# Nanobody swaps against a Bacillota transcriptional regulatory protein

Target, a transcriptional regulatory protein from Bacillota: MIWMPEEIELVLVEDDPMVMAVNAEFVTRVGGFKITGRATSGREAVELVKSLRPRLTVLDIYLPDLDGLQVLKRIRLEDLPTDVIMITAAHDADTIQELRRLGVVDYIIKPFKFQRIARALAQYREYTEKMASRCTLDQGDLDSLWCRKSGDECRPEENVLPKGLRQVTLRQILAFLAQEKREVSAEEVAEGIGLARVTARRYLEYLEKNGKVWLESRYGTIGRPLNKYRLTERNRG

Starting nanobody, numbered sequentially: QLQLVESGGGLVQAGGSMRLSCAASRNIDFLYQGWHRQAPGKQRELVAKILDDLTIYADSVKGRFTISRDNTKNTVYLQMNSLKVEDTAVYYCAAAKTNGYKKYWGQGTQVTVSS

Co-folded model of the target and the binder:
């Protein structure tokens, strides 16, 4: 039995020793991460990722020997299973699209304040905690933490559901919302999958509280507001 | 539905050459494409991968095999030279749109190297 979750092992890649020291202090201040290596060049970065197998690599795009984009491409080509947050001075759309294609989990434009990297690290930590609690290998579930579906993938799973909620019913509601591709009311969900209206509302409130759906348009000056729900897909993309 | 289709396999004498091709049923900008193989009784293993202008090869095929791709035809190739009996396997084309998630696999093509 583990009293606390293990710290997330992280490698920092930065060629400027002052920036390295600042970034290391920022990581330490966020908490929940352990810096297991520091690389000052692209070649060193690839070797450390191979040997240390960190869960996360924070990578500057401008390095003296290999640019960070080439480091990232090498990591992906060699199937090294580290997640990457990129730190970059580059602002052009082509570079950003390349980083997305190479699967970075975040990119931070220099110069940046502590709050920006703290947000990126906190979001990463939350993501990894949710992944660990689900235990299933479902690519659609990975995408649909932000509501995306694909063929033969498993659905997201909650560690703890409130009493009265069932995982299979939750999955049915998510599938219905994805199929409708529009905002729907709790009544429409209930009718669509065969639930009592109060039951459908309970599931939708749970999903909204957990960020899986969002509630749209609560305005109604006459009578009661009509609550509409939709998947929170692509809110960040 | 996206499909990868291999072609070019068959029977070849040891020391010979063979070229495998893999075409995608749709024009997709893959992050990487590659070739794997599975010999009888063994696990599927990487043979070669290509990402942009970068390539990697299994040690057992370095210097003998060359991976390349033709973006105008959305096709990836594996040129196999100096073939050995040990290269006998089913060869699978693989591609991924993004890292770490879903790979697409072909049905495989048999390569048999006779002595």
């Amino acid at each position: 039995m583990i009293w606390m979750p293990e710290e997330i092992e992280l490698v920092l890649v930065e060629d400027d020793p002052m920036v390295m020291a600042v970034n290391a202090e920022f990581v330490t201040r966020v908490g929940g991460f352990k810096i297991t290596g520091r690389a000052t060049s692209g070649r060193e970065a690839v070797e450390l990722v191979k040997s240390l197998r960190p869960r996360l690599t924070v990578l500057d795009i401008y390095l003296p020997d290999l640019d960070g984009l080439q480091v990232l491409k090498r990591i992906r080509l060699e199937d090294l299973p580290t997640d990457v947050i990129m730190i970059t001075a580059a602002h052009d759309a082509d570079t950003i699209q390349e980083l997305r294609r190479l699967g970075v989990v975040d990119y931070i434009i220099k110069p940046f304040k502590f709050q920006r990297i703290a947000r990126a690290l906190a979001q990463y930590r939350e993501y990894t905690e949710k992944m660990a609690s689900r235990c299933t290998l479902d690519q659609g579930d990975l995408d649909s933490l932000w509501c995306r579906k694909s063929g033969d993938e498993c659905r997201p799973e909650e560690n703890v559901l409130p009493k009265g909620l069932r995982q299979v019913t939750l999955r049915q509601i998510l599938a219905f919302l994805a199929q409708e591709k529009r905002e729907v009311s709790a009544e429409e969900v209930a009718e669509g999958i065969g639930l009592a209206r109060v039951t459908a509302r309970r599931y939708l409130e749970y999903l909204e509280k957990n960020g899986k759906v969002w509630l749209e348009s609560r305005y109604g000056t006459i009578g009661r507001p009509l609550n509409k729900y939709r998947l929170t897909e692509r809110n960040r993309g | 539905q996206l499909q990868l289709v291999e072609s070019g396999g068959g029977l070849v004498q040891a020391g010979g050459s063979m070229r495998l091709s893999c075409a995608a049923s749709r024009n997709i900008d893959f992050l990487y494409q590659g070739w794997h193989r599975q010999a009888p009784g063994k696990q599927r293993e990487l043979v070669a991968k290509i990402l942009d202008d970068l390539t990697i090869y299994a040690d057992s095929v370095k210097g003998r095999f060359t991976i390349s791709r033709d973006n105008t035809k959305n096709t990836v190739y594996l040129q196999m030279n100096s073939l050995k009996v040990e290269d006998t396997a089913v060869y699978y084309c693989a591609a991924a749109k993004t890292n770490g998630y879903k790979k697409y696999w072909g049905q495989g093509t048999q390569v048999t190297v006779s002595s």

All structures were computed, so every effect on binding is a prediction rather than a measurement.

## Lys97 to Val

Binder Lys97, in CDR3, only grazed target Arg101. Predicted affinity after its swap to Val stood above that of the starting design, and this mutant became the reference.

Val97 made no lasting contact, but the nanobody shifted: its Leu31 traded target Arg101 for Arg76, and its Tyr32 settled against target Leu77 and Asp79. Removing a positive charge near an arginine may have allowed this.

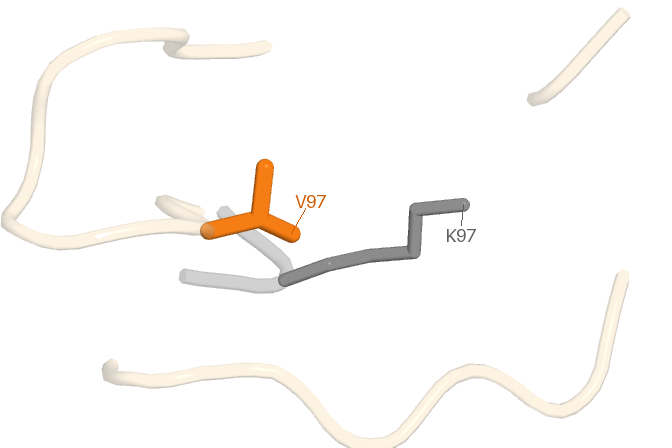
Lys97 to Val, with the old side chain gray and the new orange; target residues, blue in close-ups, are too distant to appear. Each close-up shows one of several predicted models, with close polar atoms joined by dashes; the text follows the consensus of the predictions, so the two can differ.

## Phe30 to Gln and Asp52 to Asn

Binder Phe30, in CDR1, brushed target Arg101, while Asp52, in CDR2, formed salt bridges with target Lys73 and Arg101 despite the nearby Glu98. Computed affinity following the swaps to Gln and Asn turned out far lower.

No reliable pose emerged. Neutralizing Asp52 was a plausible cause, although the lost aromatic ring could also have mattered.

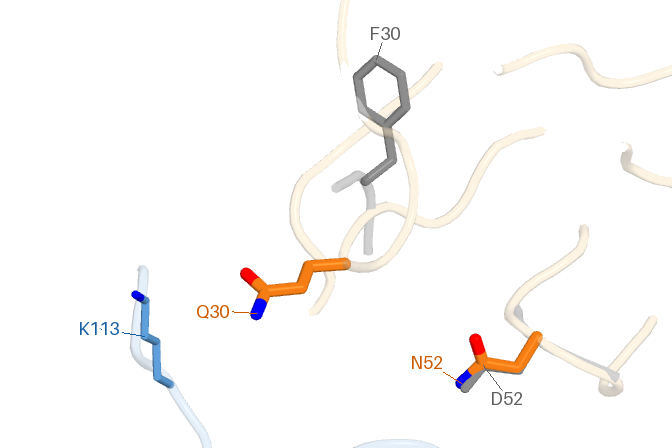
Phe30 to Gln and Asp52 to Asn, with target Lys113 and the old binder overlaid on the new pose.

## Asp53 to Asn, Ile56 to Leu and Gly100 to Asp

Binder Ile56 rested on target Leu77; binder Asp53 and Gly100 scarcely reached target Gln70 and Asp79, respectively. Together, the swaps appeared roughly inconsequential for predicted binding and were not kept.

Leu56 added target Glu78 to its contacts. In a shifted pose, binder Thr98 engaged target Arg101 while binder Asn99 released target Arg76, so gains and losses may have cancelled.

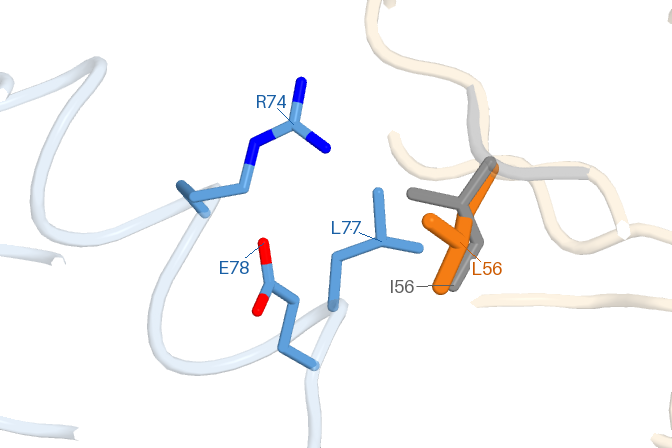
Ile56 to Leu, overlaid beside target Arg74, Leu77 and Glu78.

## Gln33 to Met and Tyr101 to Leu

Neither Gln33 in CDR1 nor Tyr101 in CDR3 touched the target consistently. Within the binder, their change to Met and Leu sharply decreased modelled affinity.

The mutant could not be placed with confidence, and the earlier contacts did not explain why. Either residue might have supported the shape of the loops.

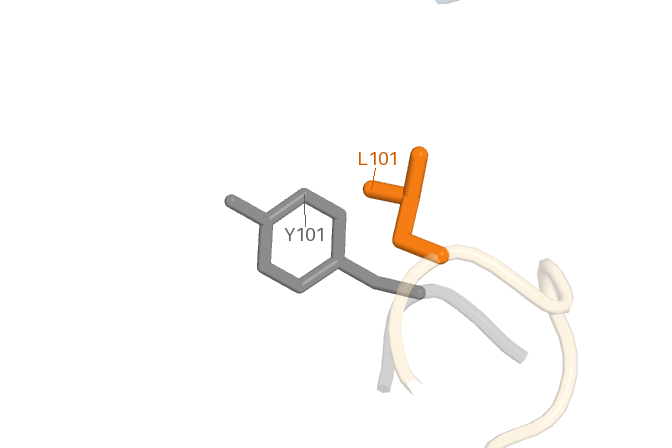
Tyr101 to Leu in overlay, with no target residue near enough to draw.

## Ile56 to Leu, Asn99 to Gly and Tyr101 to Phe

Binder Asn99 hydrogen-bonded to target Arg76 and lay against it and Gly103. Binder Ile56 touched target Leu77, while Tyr101 had no steady partner. With the three swaps in place, the target was predicted to be better engaged, and this mutant became the reference.

Gly99 formed a backbone-to-backbone hydrogen bond with target Arg101, against which binder Thr98 now rested. Leu56 spanned target Leu77 and Glu78, and Phe101 grazed target Gly103. Glycine may have let the backbones approach, though its contribution was not isolated.

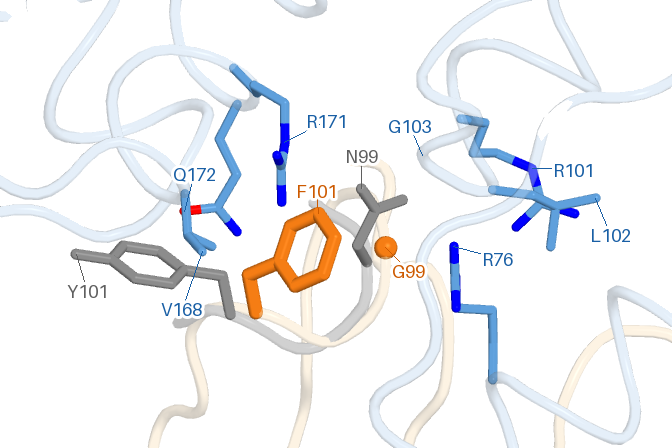
Asn99 to Gly and Tyr101 to Phe, overlaid near target Arg76, Arg101, Leu102 and Gly103.

## Tyr32 to Gly, Val97 to Leu and Lys103 to Tyr

Binder Tyr32 covered target Leu77 and hydrogen-bonded to Asp79, which also formed a salt bridge with binder Lys103. Val97 had no stable contact. These swaps, when placed in the reference, shifted computed binding unfavorably.

Gly32 lost both interactions, and Leu97 gained none. Tyr103 touched and hydrogen-bonded to target Asp79, and binder Asp29 met target Arg101, but these contacts probably could not replace the ring of Tyr32.

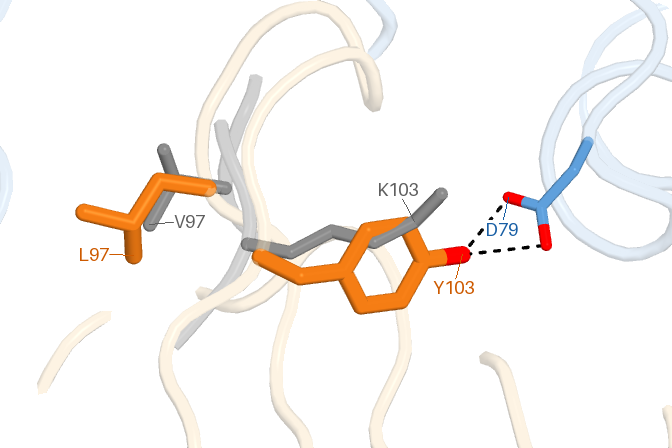
Val97 to Leu and Lys103 to Tyr in overlay, with target Asp79.

## Asp29 to Asn and Gly99 to Met

Binder Asp29 skimmed target Arg101, whose backbone was hydrogen-bonded to binder Gly99. Expected affinity after the swaps to Asn and Met stood below that of the reference.

Asn29 remained peripheral. Met99 lay against target Arg76 and Leu102, but the backbone bond disappeared, as did the bond from binder Tyr32 to target Asp79. The added bulk may have displaced the loop.

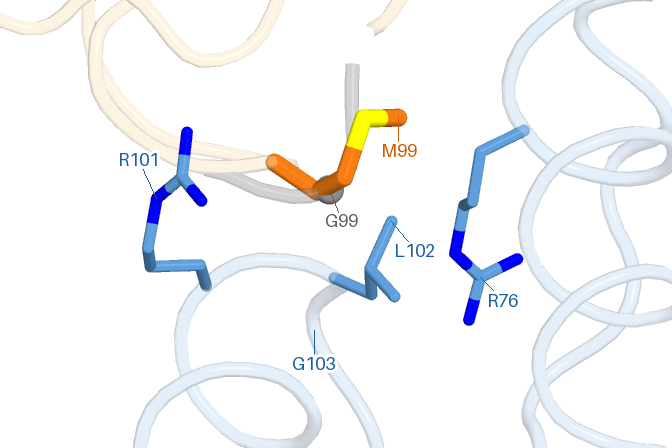
Gly99 to Met, with target Arg76, Arg101, Leu102 and Gly103.

## Ala96 to Leu, Thr98 to Ala and Lys102 to Arg

Of these CDR3 residues, only Thr98 held a steady contact, with target Arg101. Predicted affinity following the swaps turned out higher, and all three entered the reference.

Ala98 kept that contact, while Leu96 and Arg102 formed no lasting ones. As the pose moved, target Arg101 transferred its salt bridge from binder Asp52 to Asp29 and hydrogen-bonded to the backbone of binder Phe30. The benefit therefore seemed indirect, arising from a better seating of CDR1.

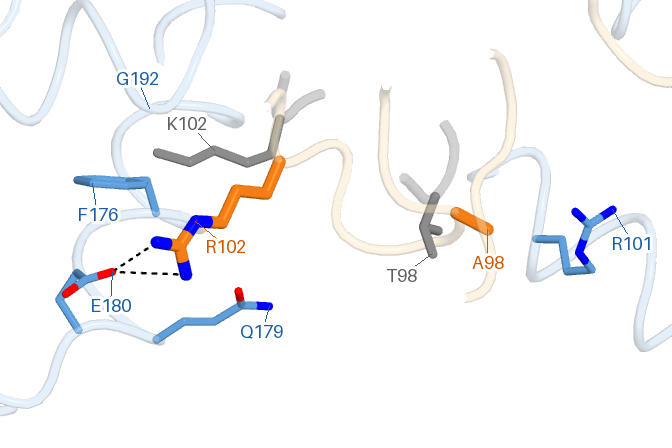
Thr98 to Ala and Lys102 to Arg in overlay, with target residues including Arg101, Phe176 and Glu180.

## Ile50 to Leu, Leu51 to Glu and Leu54 to Tyr

In CDR2, Leu51 lay against target Lys73 and Leu77; binder Leu54 shared the lysine, and Ile50 brushed the leucine. The swaps appeared severely detrimental to modelled binding.

No dependable pose remained. Burying a glutamate against nonpolar atoms carries a desolvation cost, making Glu51 the likeliest cause, though the bulkier Tyr54 may have contributed.

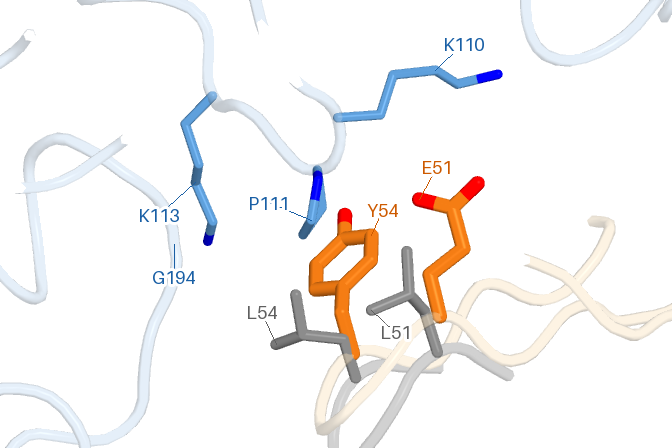
Leu51 to Glu and Leu54 to Tyr in overlay, with target Lys110, Pro111, Lys113 and Gly194.

## Asp52 to Glu, Phe101 to Asp and Lys103 to Thr

Binder Asp52 paired with target Lys73, Phe101 leaned on target Arg76, and Lys103 now only grazed target Asp79. Within the binder, the three changes greatly decreased predicted affinity.

Glu52 kept the salt bridge, but Asp101 and Thr103 had no steady partners. Binder Leu31 and Tyr32 lost target Arg76, and Tyr32 also left target Leu77. Replacing the phenyl ring with a charge probably loosened this whole cluster.

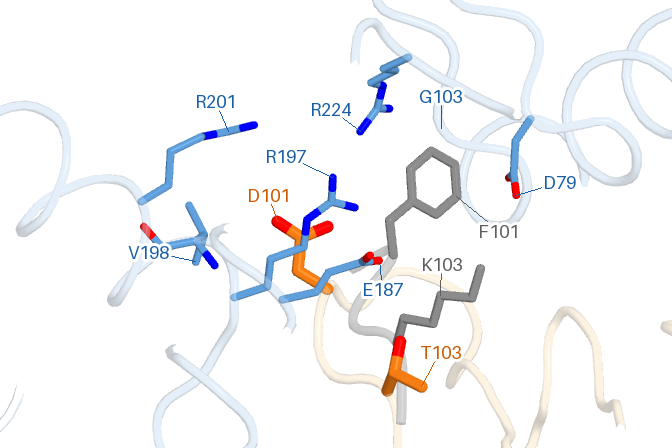
Phe101 to Asp and Lys103 to Thr, with target residues including Asp79, Gly103 and Arg197.

## Gly100 to Thr and Lys103 to Tyr

Binder Gly100 had no regular partner, and Lys103 just reached target Asp79. With Thr and Tyr in place, the target was engaged better in the model, and this mutant became the reference.

Neither new side chain made a persistent contact. A shift brought binder Leu54 against target Arg74, but the contacts otherwise left the gain unexplained.

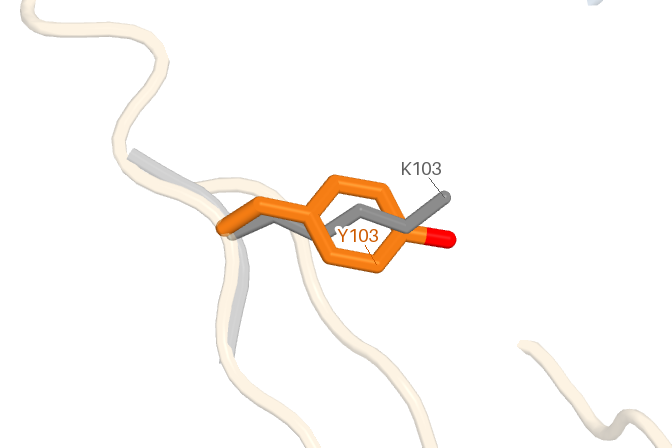
Lys103 to Tyr in overlay, with no target residue within drawing distance.

## Phe101 to Leu

Binder Phe101 now nestled against target Arg76, Leu102 and Gly103. Leu, when placed there in the reference, shifted predicted binding unfavorably.

Leu101 retained target Arg76 and Gly103 but missed Leu102. This single swap suggested that hydrophobicity alone was insufficient and that the broader ring filled the site better.

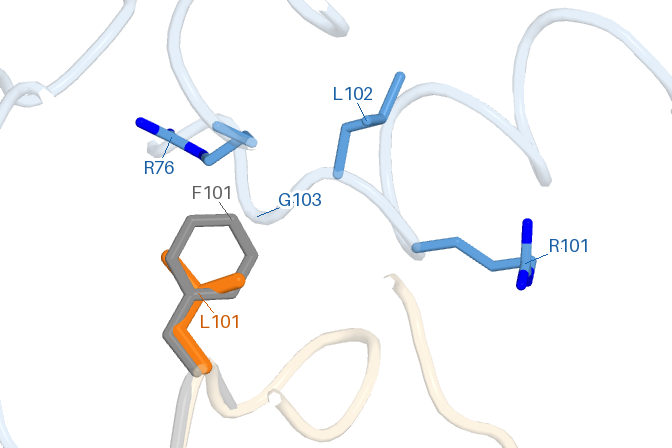
Phe101 to Leu, overlaid beside target Arg76, Arg101, Leu102 and Gly103.

## Tyr32 to Gly, Gln33 to Lys and Leu96 to Glu

Binder Tyr32 lay across target Arg76, Leu77 and Asp79, hydrogen-bonding to the last; binder Gln33 and Leu96 lacked stable contacts. Computed affinity after the swaps stood below that of the reference.

Gly32 and Lys33 held no steady contacts, Glu96 brought negative charge near target Asp79, and binder Phe101 left target Leu102. New contacts elsewhere with target Arg76 and Asp79 apparently could not offset the missing ring and likely repulsion.

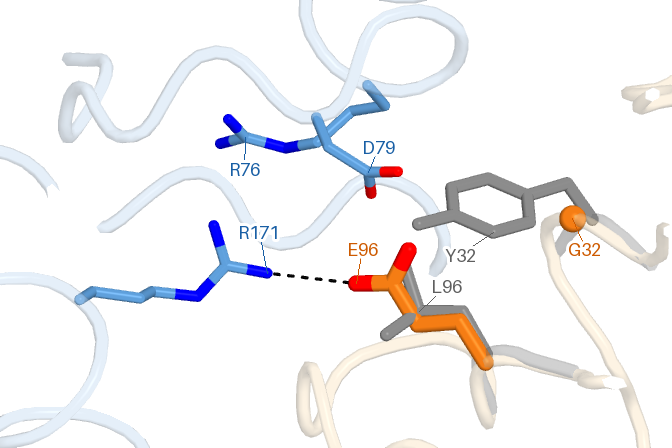
Tyr32 to Gly and Leu96 to Glu in overlay, with target Arg76, Asp79 and Arg171.

## Leu31 to Asp

Binder Leu31 sat against target Arg76 and Leu102. Predicted affinity following its swap to Asp turned out far lower.

The pose became uncertain. Although an arginine was nearby, this site probably depended on nonpolar packing that a short, charged side chain could not supply.

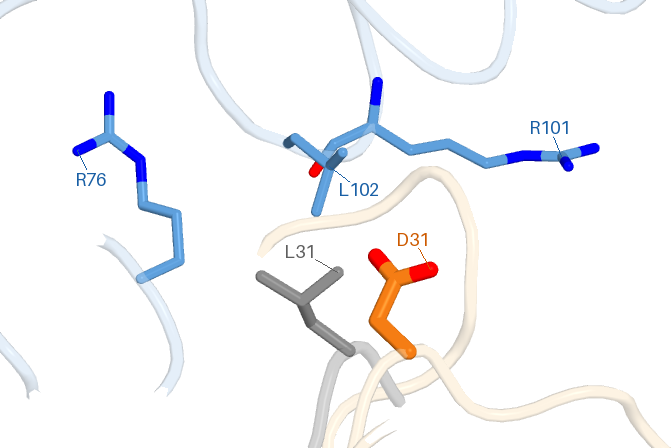
Leu31 to Asp, with target Arg76, Arg101 and Leu102.

## The resulting nanobody

The best design was the reference established by Gly100 to Thr and Lys103 to Tyr. It also carried Leu56, Leu96, Val97, Ala98, Gly99, Phe101 and Arg102. Its predicted binding was far better than at the start, with a confidently modelled interface.

Final sequence: QLQLVESGGGLVQAGGSMRLSCAASRNIDFLYQGWHRQAPGKQRELVAKILDDLTLYADSVKGRFTISRDNTKNTVYLQMNSLKVEDTAVYYCAALVAGTFRYYWGQGTQVTVSS

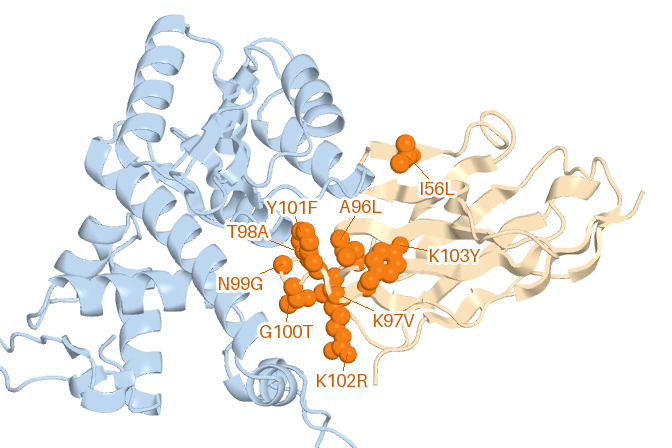
The final complex, with the target pale blue, the binder pale orange and side chains differing from the start as orange spheres.

## What this target wants from a binder

The predictions favored nonpolar and aromatic cover over target Lys73, Arg76, Leu77 and Leu102. The binder supplied it with leucines at 31, 51, 54 and 56, phenylalanine at 101, and a tyrosine at 32 that also hydrogen-bonded to target Asp79. Among these, only Leu31 and Phe101 were tested by single swaps.

Around that patch, the favored design paired binder Lys49, Asp52 and Asp29 with target Asp79, Lys73 and Arg101, respectively. That arginine also met the backbones of binder Phe30 and Gly99, with a small residue apparently suiting position 99. Valine was preferred to lysine at binder position 97.

The predictions argued against acidic residues at binder position 31 and, less certainly, at 51, 96 and 101. Combined swaps also cautioned against removing the ring at 32, neutralizing 52 or enlarging 99.